The target was a SigE family RNA polymerase sigma factor from Micromonospora.

Target sequence: MAADDEHFREFVDTRYMDLMRVAYHLTGSAQEAEDLVQSALVKVMRRWRRIDDPMAYLRRVMINQHISLWRRQRVHEVVRAVLPDRSTRDLTETVLERQALYEAMRELTPRTRAVIVLRYVADLPEAEVAATLGCSVGSVKSRASRGLARLRRALGPVPSAPATAPAAETTETATATTRMTEVAP

Starting minibinder sequence: MTLKEKLEKSKKEYEEKEKEFKKALKALWEVFEKENKKGAGITNEKLFNPKTDKKKFPKDLQEAFEEFQKTSHELMLAFNFYEAISLIYYGQ

This is the structural model for those sequences.
Amino acid sequence: MAADDEHFREFVDTRYMDLMRVAYHLTGSAQEAEDLVQSALVKVMRRWRRIDDPMAYLRRVMINQHISLWRRQRVHEVVRAVLPDRSTRDLTETVLERQALYEAMRELTPRTRAVIVLRYVADLPEAEVAATLGCSVGSVKSRASRGLARLRRALGPVPSAPATAPAAETTETATATTRMTEVAP
Amino acid sequence: MTLKEKLEKSKKEYEEKEKEFKKALKALWEVFEKENKKGAGITNEKLFNPKTDKKKFPKDLQEAFEEFQKTSHELMLAFNFYEAISLIYYGQ
Repeated sequence: MAADDEHFREFVDTRYMDLMRVAYHLTGSAQEAEDLVQSALVKVMRRWRRIDDPMAYLRRVMINQHISLWRRQRVHEVVRAVLPDRSTRDLTETVLERQALYEAMRELTPRTRAVIVLRYVADLPEAEVAATLGCSVGSVKSRASRGLARLRRALGPVPSAPATAPAAETTETATATTRMTEVAP
Repeated sequence: MTLKEKLEKSKKEYEEKEKEFKKALKALWEVFEKENKKGAGITNEKLFNPKTDKKKFPKDLQEAFEEFQKTSHELMLAFNFYEAISLIYYGQ
């Protein structure tokens, strides 16, 4: 196996699911996410030696491709949600909550969804999100706030979210989620 | 179920799916290497290119790639659910 192939394999071993998470949140479909990730990986393989930061490059490729499709097609939102493969008849309350959350994510505009994904799934600072999306930091802040508010409403009667919240000031979510976006544990 | 309990349960489901994915990916690389030692001549580009007609791959490689796809989709869904709950629990 050539040295570039070994480095590519190591990248897939450690980062494939980070890419899938970003792509899924952008597209709302596991199949579309897979197509987006795999198409981007092929582009990276042709330029592997020239790319200093493959994750940043791949995020930009996937975002740009997703936004380009949206602009060209005057998007009818993909109405079909990704269907859970599991029949979850055993946990009816959990199934309903998952459905509400997925519906709330799909109701977000593509840019608001991208903001949520880049800020909280990819754990990027607001300035980098703004640069990636070609918008202001103020727009990033506004979209994040509105997106989170929508997600909170989708969980409905969360009876005591503040009552069970940890008192720890060290629960800075942005820092804590960095590990999840870089390595699938 | 409290929000904290939902967070903990969703984390365990995500961790479980992650183990399944890592096992499937390891198996994919093992089959890929085995078939190329036999002379299949399949590059990483062909393996991951959506346009490749994968029905022309050896059968065991087709099955290993399909399992990799399935487990990656299942892990992604578990991740998405856990991440959404995490955002609400910690983001206030």

All structures and shifts in binding described here were computed from modelled interfaces, not measured.

The first candidate, H73R with Y90L, was annotated as preserving predicted affinity. The binder's His73, on helix 3, had touched target Ala30 and hydrogen-bonded to Glu34. Arginine kept both partners and formed a salt bridge with the glutamate, while binder position 90 had no lasting contact either way. Exchanging one polar partnership for another apparently added little, and the start remained the working design.

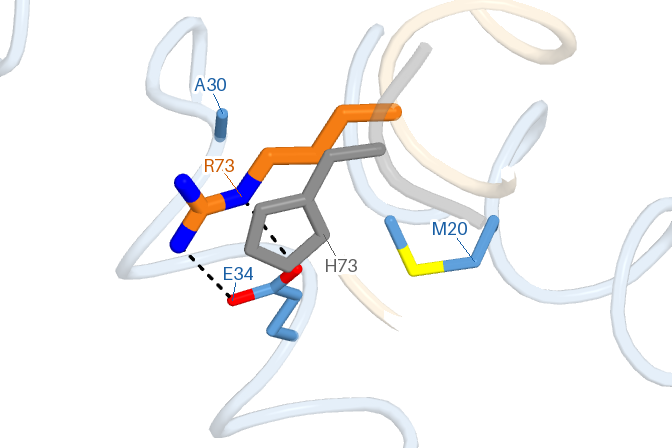
H73R beside target Met20, Ala30 and Glu34, with the old side chain gray, the new one orange and target residues blue. These views use one predicted model apiece and draw its polar contacts as dashes; the text counts only contacts that most of the models share.

For the W29Q and Y90Q candidate, predicted affinity declined. The binder's Trp29, on helix 1, had rested against target Arg9 and Val12 while hydrogen-bonding to Asp13. Glutamine retained only Arg9, and the binder shifted. Since binder position 90 still made no steady contact, the likelier cause was losing the indole ring, which offers both a broad nonpolar face and a hydrogen-bond donor. Neither change was kept.

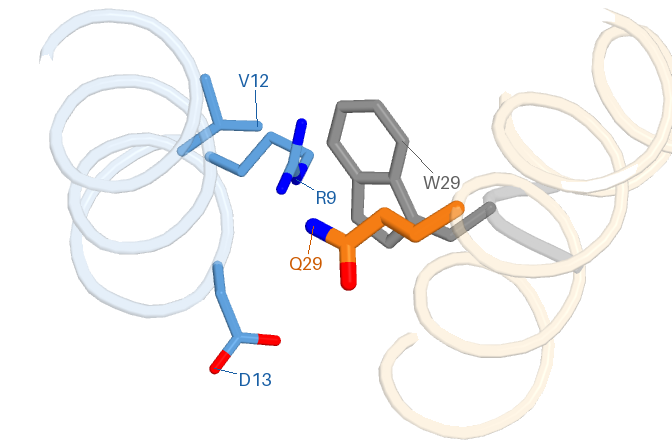
W29Q with target Arg9, Val12 and Asp13.

E18I, W29Q and L77W were assessed together, and the computed verdict was a large loss. No reliable bound arrangement emerged, so the new contacts could not be read. The binder's Glu18 had lacked a steady partner, and its Leu77 had lain against target Tyr24. Removing binder Trp29 probably hurt again, with either companion change possibly adding to the damage. The set was dropped.

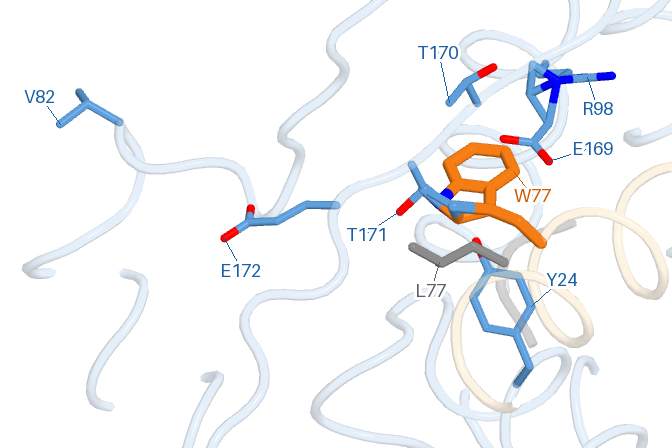
L77W with nearby target residues, including Tyr24 and Arg98.

With S72W and L87M swapped in, the binder was predicted to end up far weaker. It could not be placed on the target with confidence, and the pair was discarded. Its small Ser72 had sat against target Met17, and its Leu87 against target Tyr120 and Leu148. Tryptophan may have been too bulky for the serine's space, although the methionine could have shared the blame.

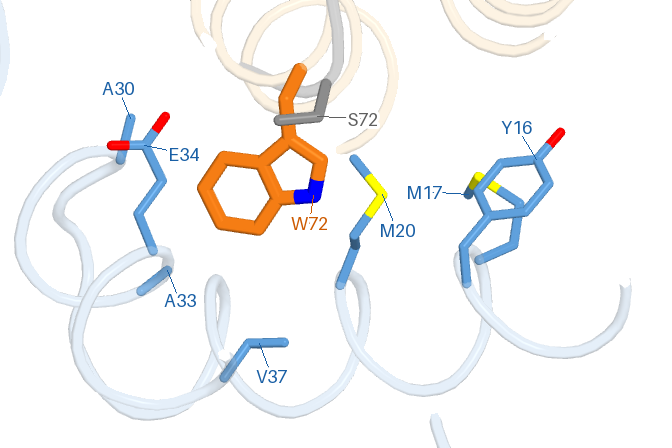
S72W among target residues including Tyr16, Met17, Met20 and Glu34.

The candidate carrying N44I, L75Y and E83I was classed as affinity-preserving by the model. On binder helix 2, Ile44 extended a contact with target Phe8 to Asp5, Arg9 and Met45. Binder Tyr75 kept target Met17 and added a hydrogen bond to Arg21, while binder Ile83 only grazed target Val121. The binder also shifted, gaining some contacts and losing others, including that of its Phe48 with target Phe8. These effects may have cancelled, and the working design stood.

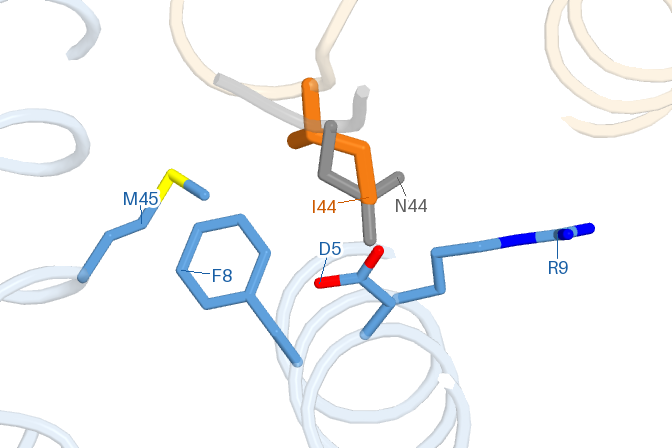
N44I with target Asp5, Phe8, Arg9 and Met45.

For S72E with L77P, modelled affinity held steady. Binder position 72 left target Met17 and hydrogen-bonded to Tyr16, but its new negative charge lay close to target Glu34, plausibly offsetting that bond. Binder Pro77 touched target Tyr24 as leucine had. The pair was not adopted.

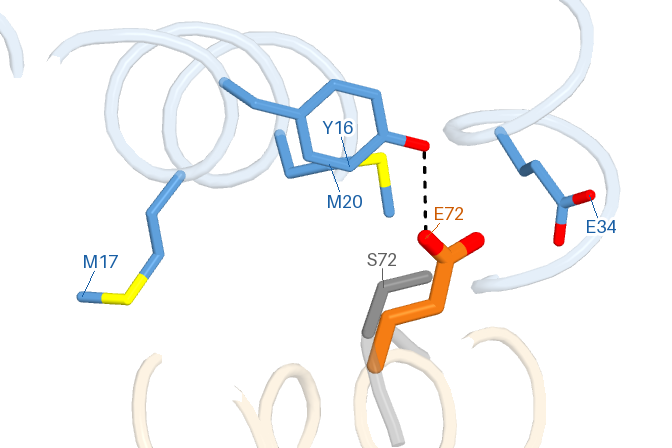
S72E with target Tyr16, Met17, Met20 and Glu34.

Next came E13Q with W29D, and the predicted verdict was a heavy loss. The model found no convincing complex. The changes removed the charge that had paired binder Glu13 with target Arg98, and replaced binder Trp29 with a short acid where target Asp13 could repel it. Lost packing and unfavorable charge were reasonable suspects, though neither was isolated. Both changes were left behind.

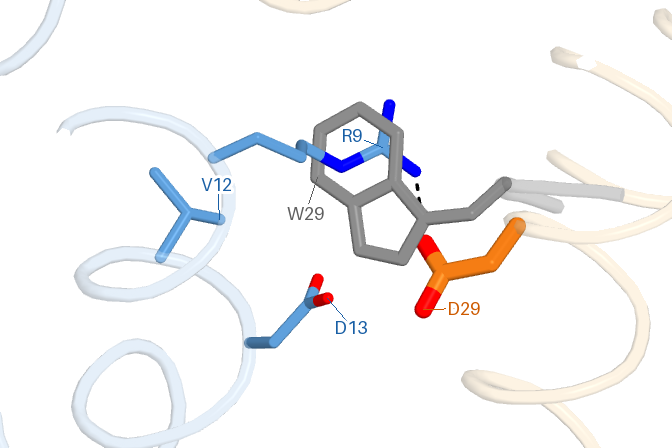
W29D with target Arg9, Val12 and Asp13.

Swapping in Q69D and S72E gave a much weaker predicted binder. The binder's Gln69 had touched and hydrogen-bonded to target Glu34, whereas aspartate merely put a like charge beside it. Binder Glu72 again bonded to target Tyr16 but also approached Glu34, and the binder moved. Because S72E had been tolerated alongside L77P, the lost bond and the crowding of acids seemed the likely problem. The pair was rejected.

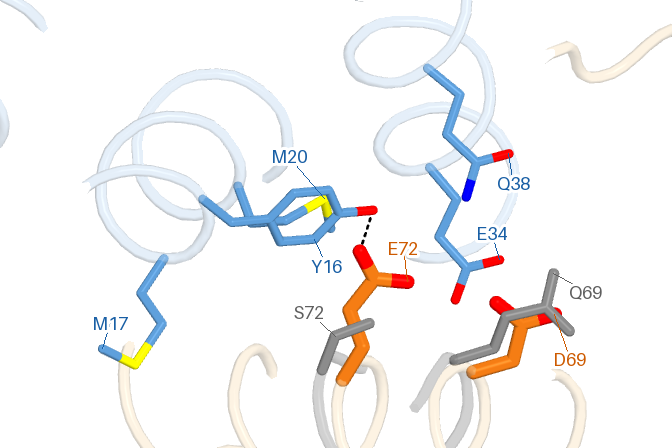
Q69D and S72E with target residues including Tyr16, Met20 and Glu34.

The K9Y and N44V candidate was annotated as leaving computed affinity about the same. Binder Tyr9 reached target Thr94, where lysine had made no stable contact, and binder Val44 added target Asp5 and Arg9 to Phe8. As the complex shifted, the binder's Phe48 traded target Phe8 for Tyr16. Wider contact at position 44 again came without a net benefit, so the start was retained.

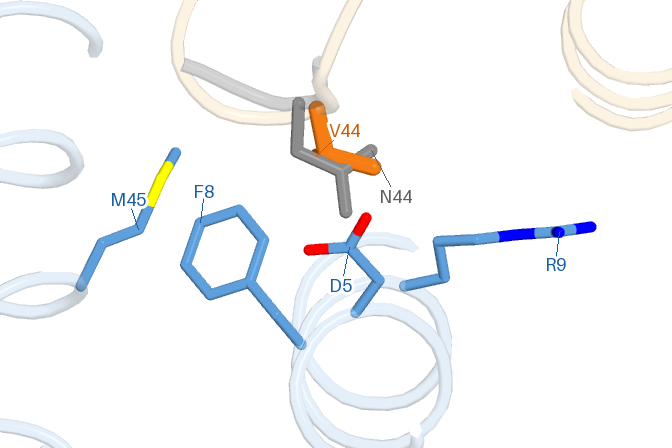
N44V with target Asp5, Phe8, Arg9 and Met45.

For the L77P and E83F candidate, predicted affinity improved. Binder Glu83 had scarcely reached target Tyr120, but phenylalanine settled against both Tyr120 and Val121, a nonpolar patch better suited to a ring than to a charge. Binder Pro77 only brushed target Tyr24 and Arg98. The binder repositioned, bringing its His73 against target Gln31 and Glu34 and its Phe79 against target His25. The new ring and the repositioning may both have contributed, and this became the working design.

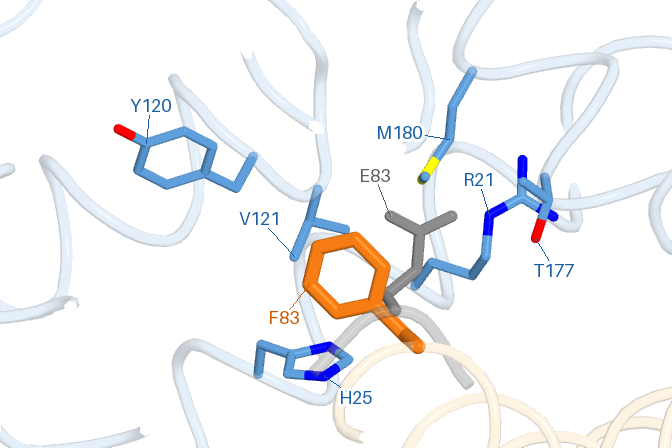
E83F with target residues including His25, Tyr120 and Val121.

P50L and Y90L were evaluated on that new background, and the computed verdict was neutral. In a binder loop, Leu50 added target Glu34 and Asp35 to proline's contact with Gln38. However, binder position 90 lost the contact it now had with target Pro166, and binder Lys6 lost its salt bridge to target Glu97. The apparently even trade was not kept.

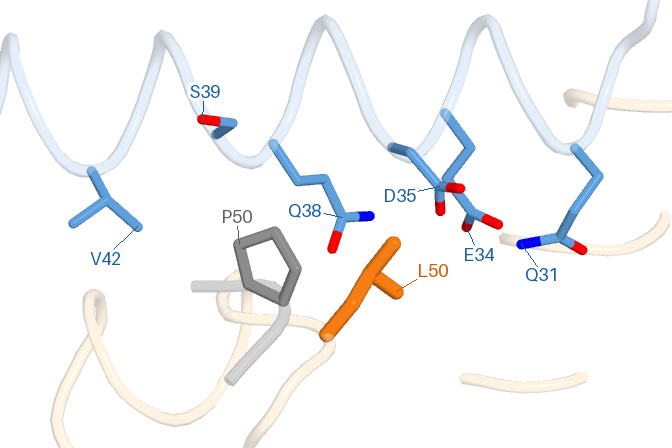
P50L with target residues including Glu34, Asp35 and Gln38.

With F81K and F83V swapped in, the candidate was expected to bind much like the working design. Binder Phe81 had lain against target Thr94, Glu97 and Arg98, and binder Phe83 against target Tyr120 and Val121. Their replacements hardly reached the target, and salt bridges to its Glu97 and Arg98 disappeared too. The contacts did not explain this tolerance, which cautioned against crediting Phe83 alone for the earlier gain. Both phenylalanines stayed.

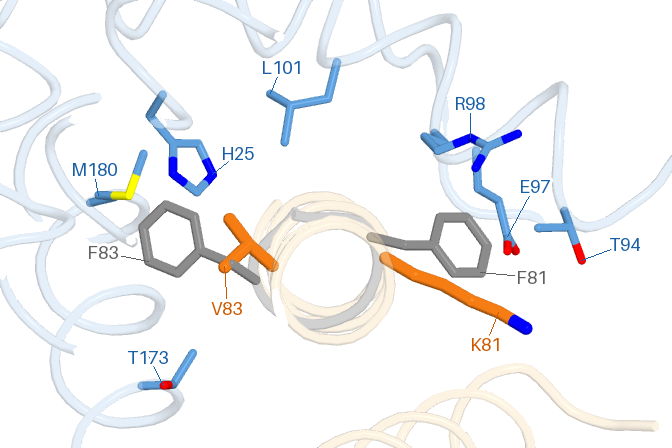
F81K and F83V with target residues including Thr94, Glu97, Arg98 and Leu101.

The E45M and F81V candidate was labelled affinity-preserving in the prediction. On binder helix 2, Met45 lay against the target's Met45 and Arg46, giving up glutamate's salt bridge to that arginine and its contact with target Val42. Binder Val81 still touched target Thr94 and Arg98, again suggesting that a ring was dispensable there. Neither change was carried forward.

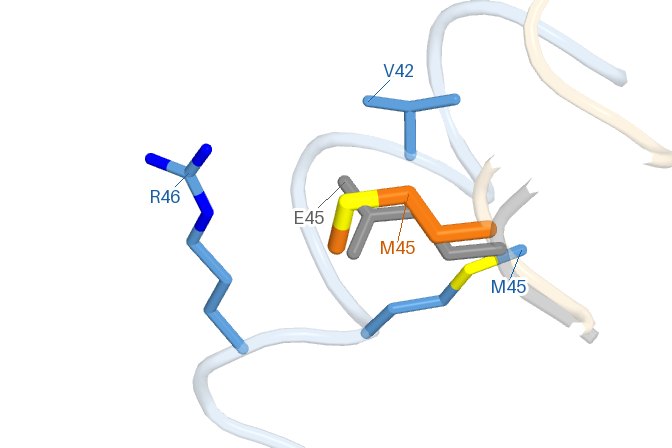
E45M with target Val42, Met45 and Arg46.

For L75A with N80S, computed affinity rose. Both changes shortened side chains on binder helix 3. Ala75 only skimmed target Met17, while binder Ser80 kept the hydrogen bond to target His25 but shed asparagine's packing against Tyr24, His25 and Leu101. Farther along, binder Ala84 and Leu87 gained target Leu155 and Leu151, respectively. Less bulk may have let the helix settle against these leucines. Both changes entered the working design.

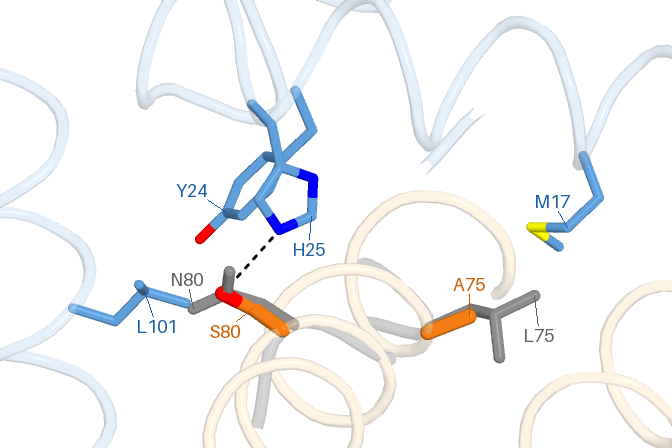
L75A and N80S with target Met17, Tyr24, His25 and Leu101.

P77D and Q92N were tried together, and the modelled verdict was neutral. Binder Asp77 kept proline's contact with target Arg98 and added a hydrogen bond to Tyr24, while the binder's terminal residue lost its faint touch on target Pro162 and Ala163. The new bond may only have repaid the cost of taking water from an acid. The working design was unchanged.

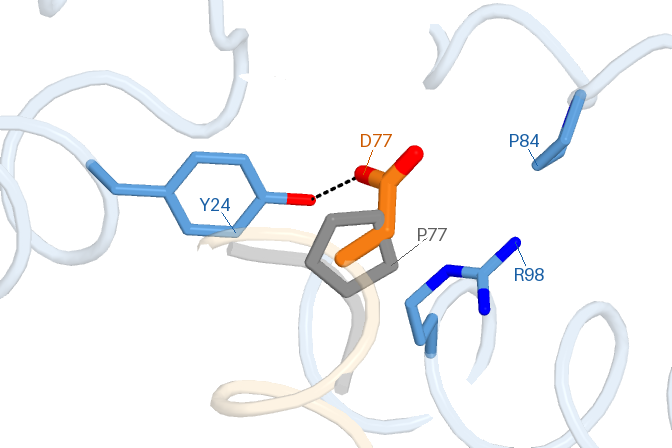
P77D with target Tyr24, Pro84 and Arg98.

Swapping in E33D, F81A and I85K produced a stronger predicted binder. Binder Ile85 had barely reached target Glu97, whereas lysine formed salt bridges with Glu93 and Glu97. Binder Asp33 preserved a salt bridge to target Arg9, and binder Ala81 largely withdrew from the interface as the binder's Ala84 and Ile88 gained contact with target Glu97. A positive charge facing this acidic patch was a plausible explanation, though no candidate isolated it. All three changes were kept.

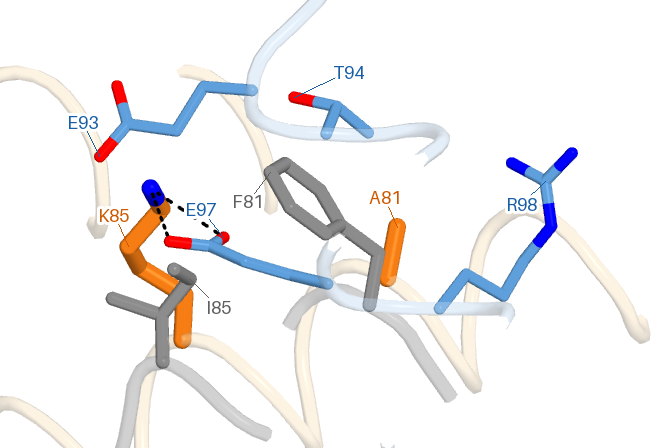
F81A and I85K with target Glu93, Thr94, Glu97 and Arg98.

The best design overall thus carried E33D, L75A, L77P, N80S, F81A, E83F and I85K, and was predicted to bind far better than the start, with a confidently modelled interface.

Final sequence: MTLKEKLEKSKKEYEEKEKEFKKALKALWEVFDKENKKGAGITNEKLFNPKTDKKKFPKDLQEAFEEFQKTSHEAMPAFSAYFAKSLIYYGQ

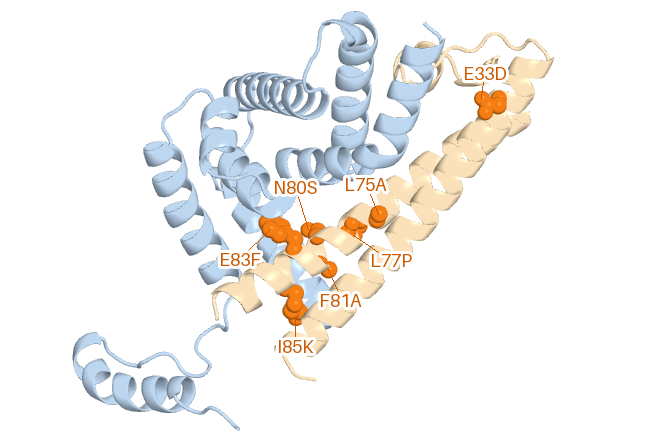
The whole final complex, with the target pale blue, the binder pale orange and side chains that differ from the start as orange spheres.

Against this target, the predictions favored a binder with a nonpolar face: Phe21, Leu25, Phe48, Phe68 and Met76 covered a target surface including Phe8, Val12, Tyr16, Met17 and Met20. They also favored tryptophan at binder position 29, since every candidate replacing it fared worse, albeit always with other changes. Toward the end of helix 3, binder Phe83, Ala84, Leu87 and Ile88 met the target's nonpolar patch around Leu101, Tyr120, Val121 and Leu155, although valine was tolerated at 83.

Around that packing, the preferred designs offered hydrogen-bond donors at binder positions 69 and 73 for target Glu34, a small hydrogen-bonding residue at 80 for target His25, an acid at 33 for target Arg9, and lysine at 85 for target Glu93 and Glu97. Alanine sufficed at binder positions 75 and 81. The predictions argued against pairing acids at 69 and 72 and, less certainly, against great bulk at 72, while extra nonpolar contact at 44 or 50 brought no evident reward.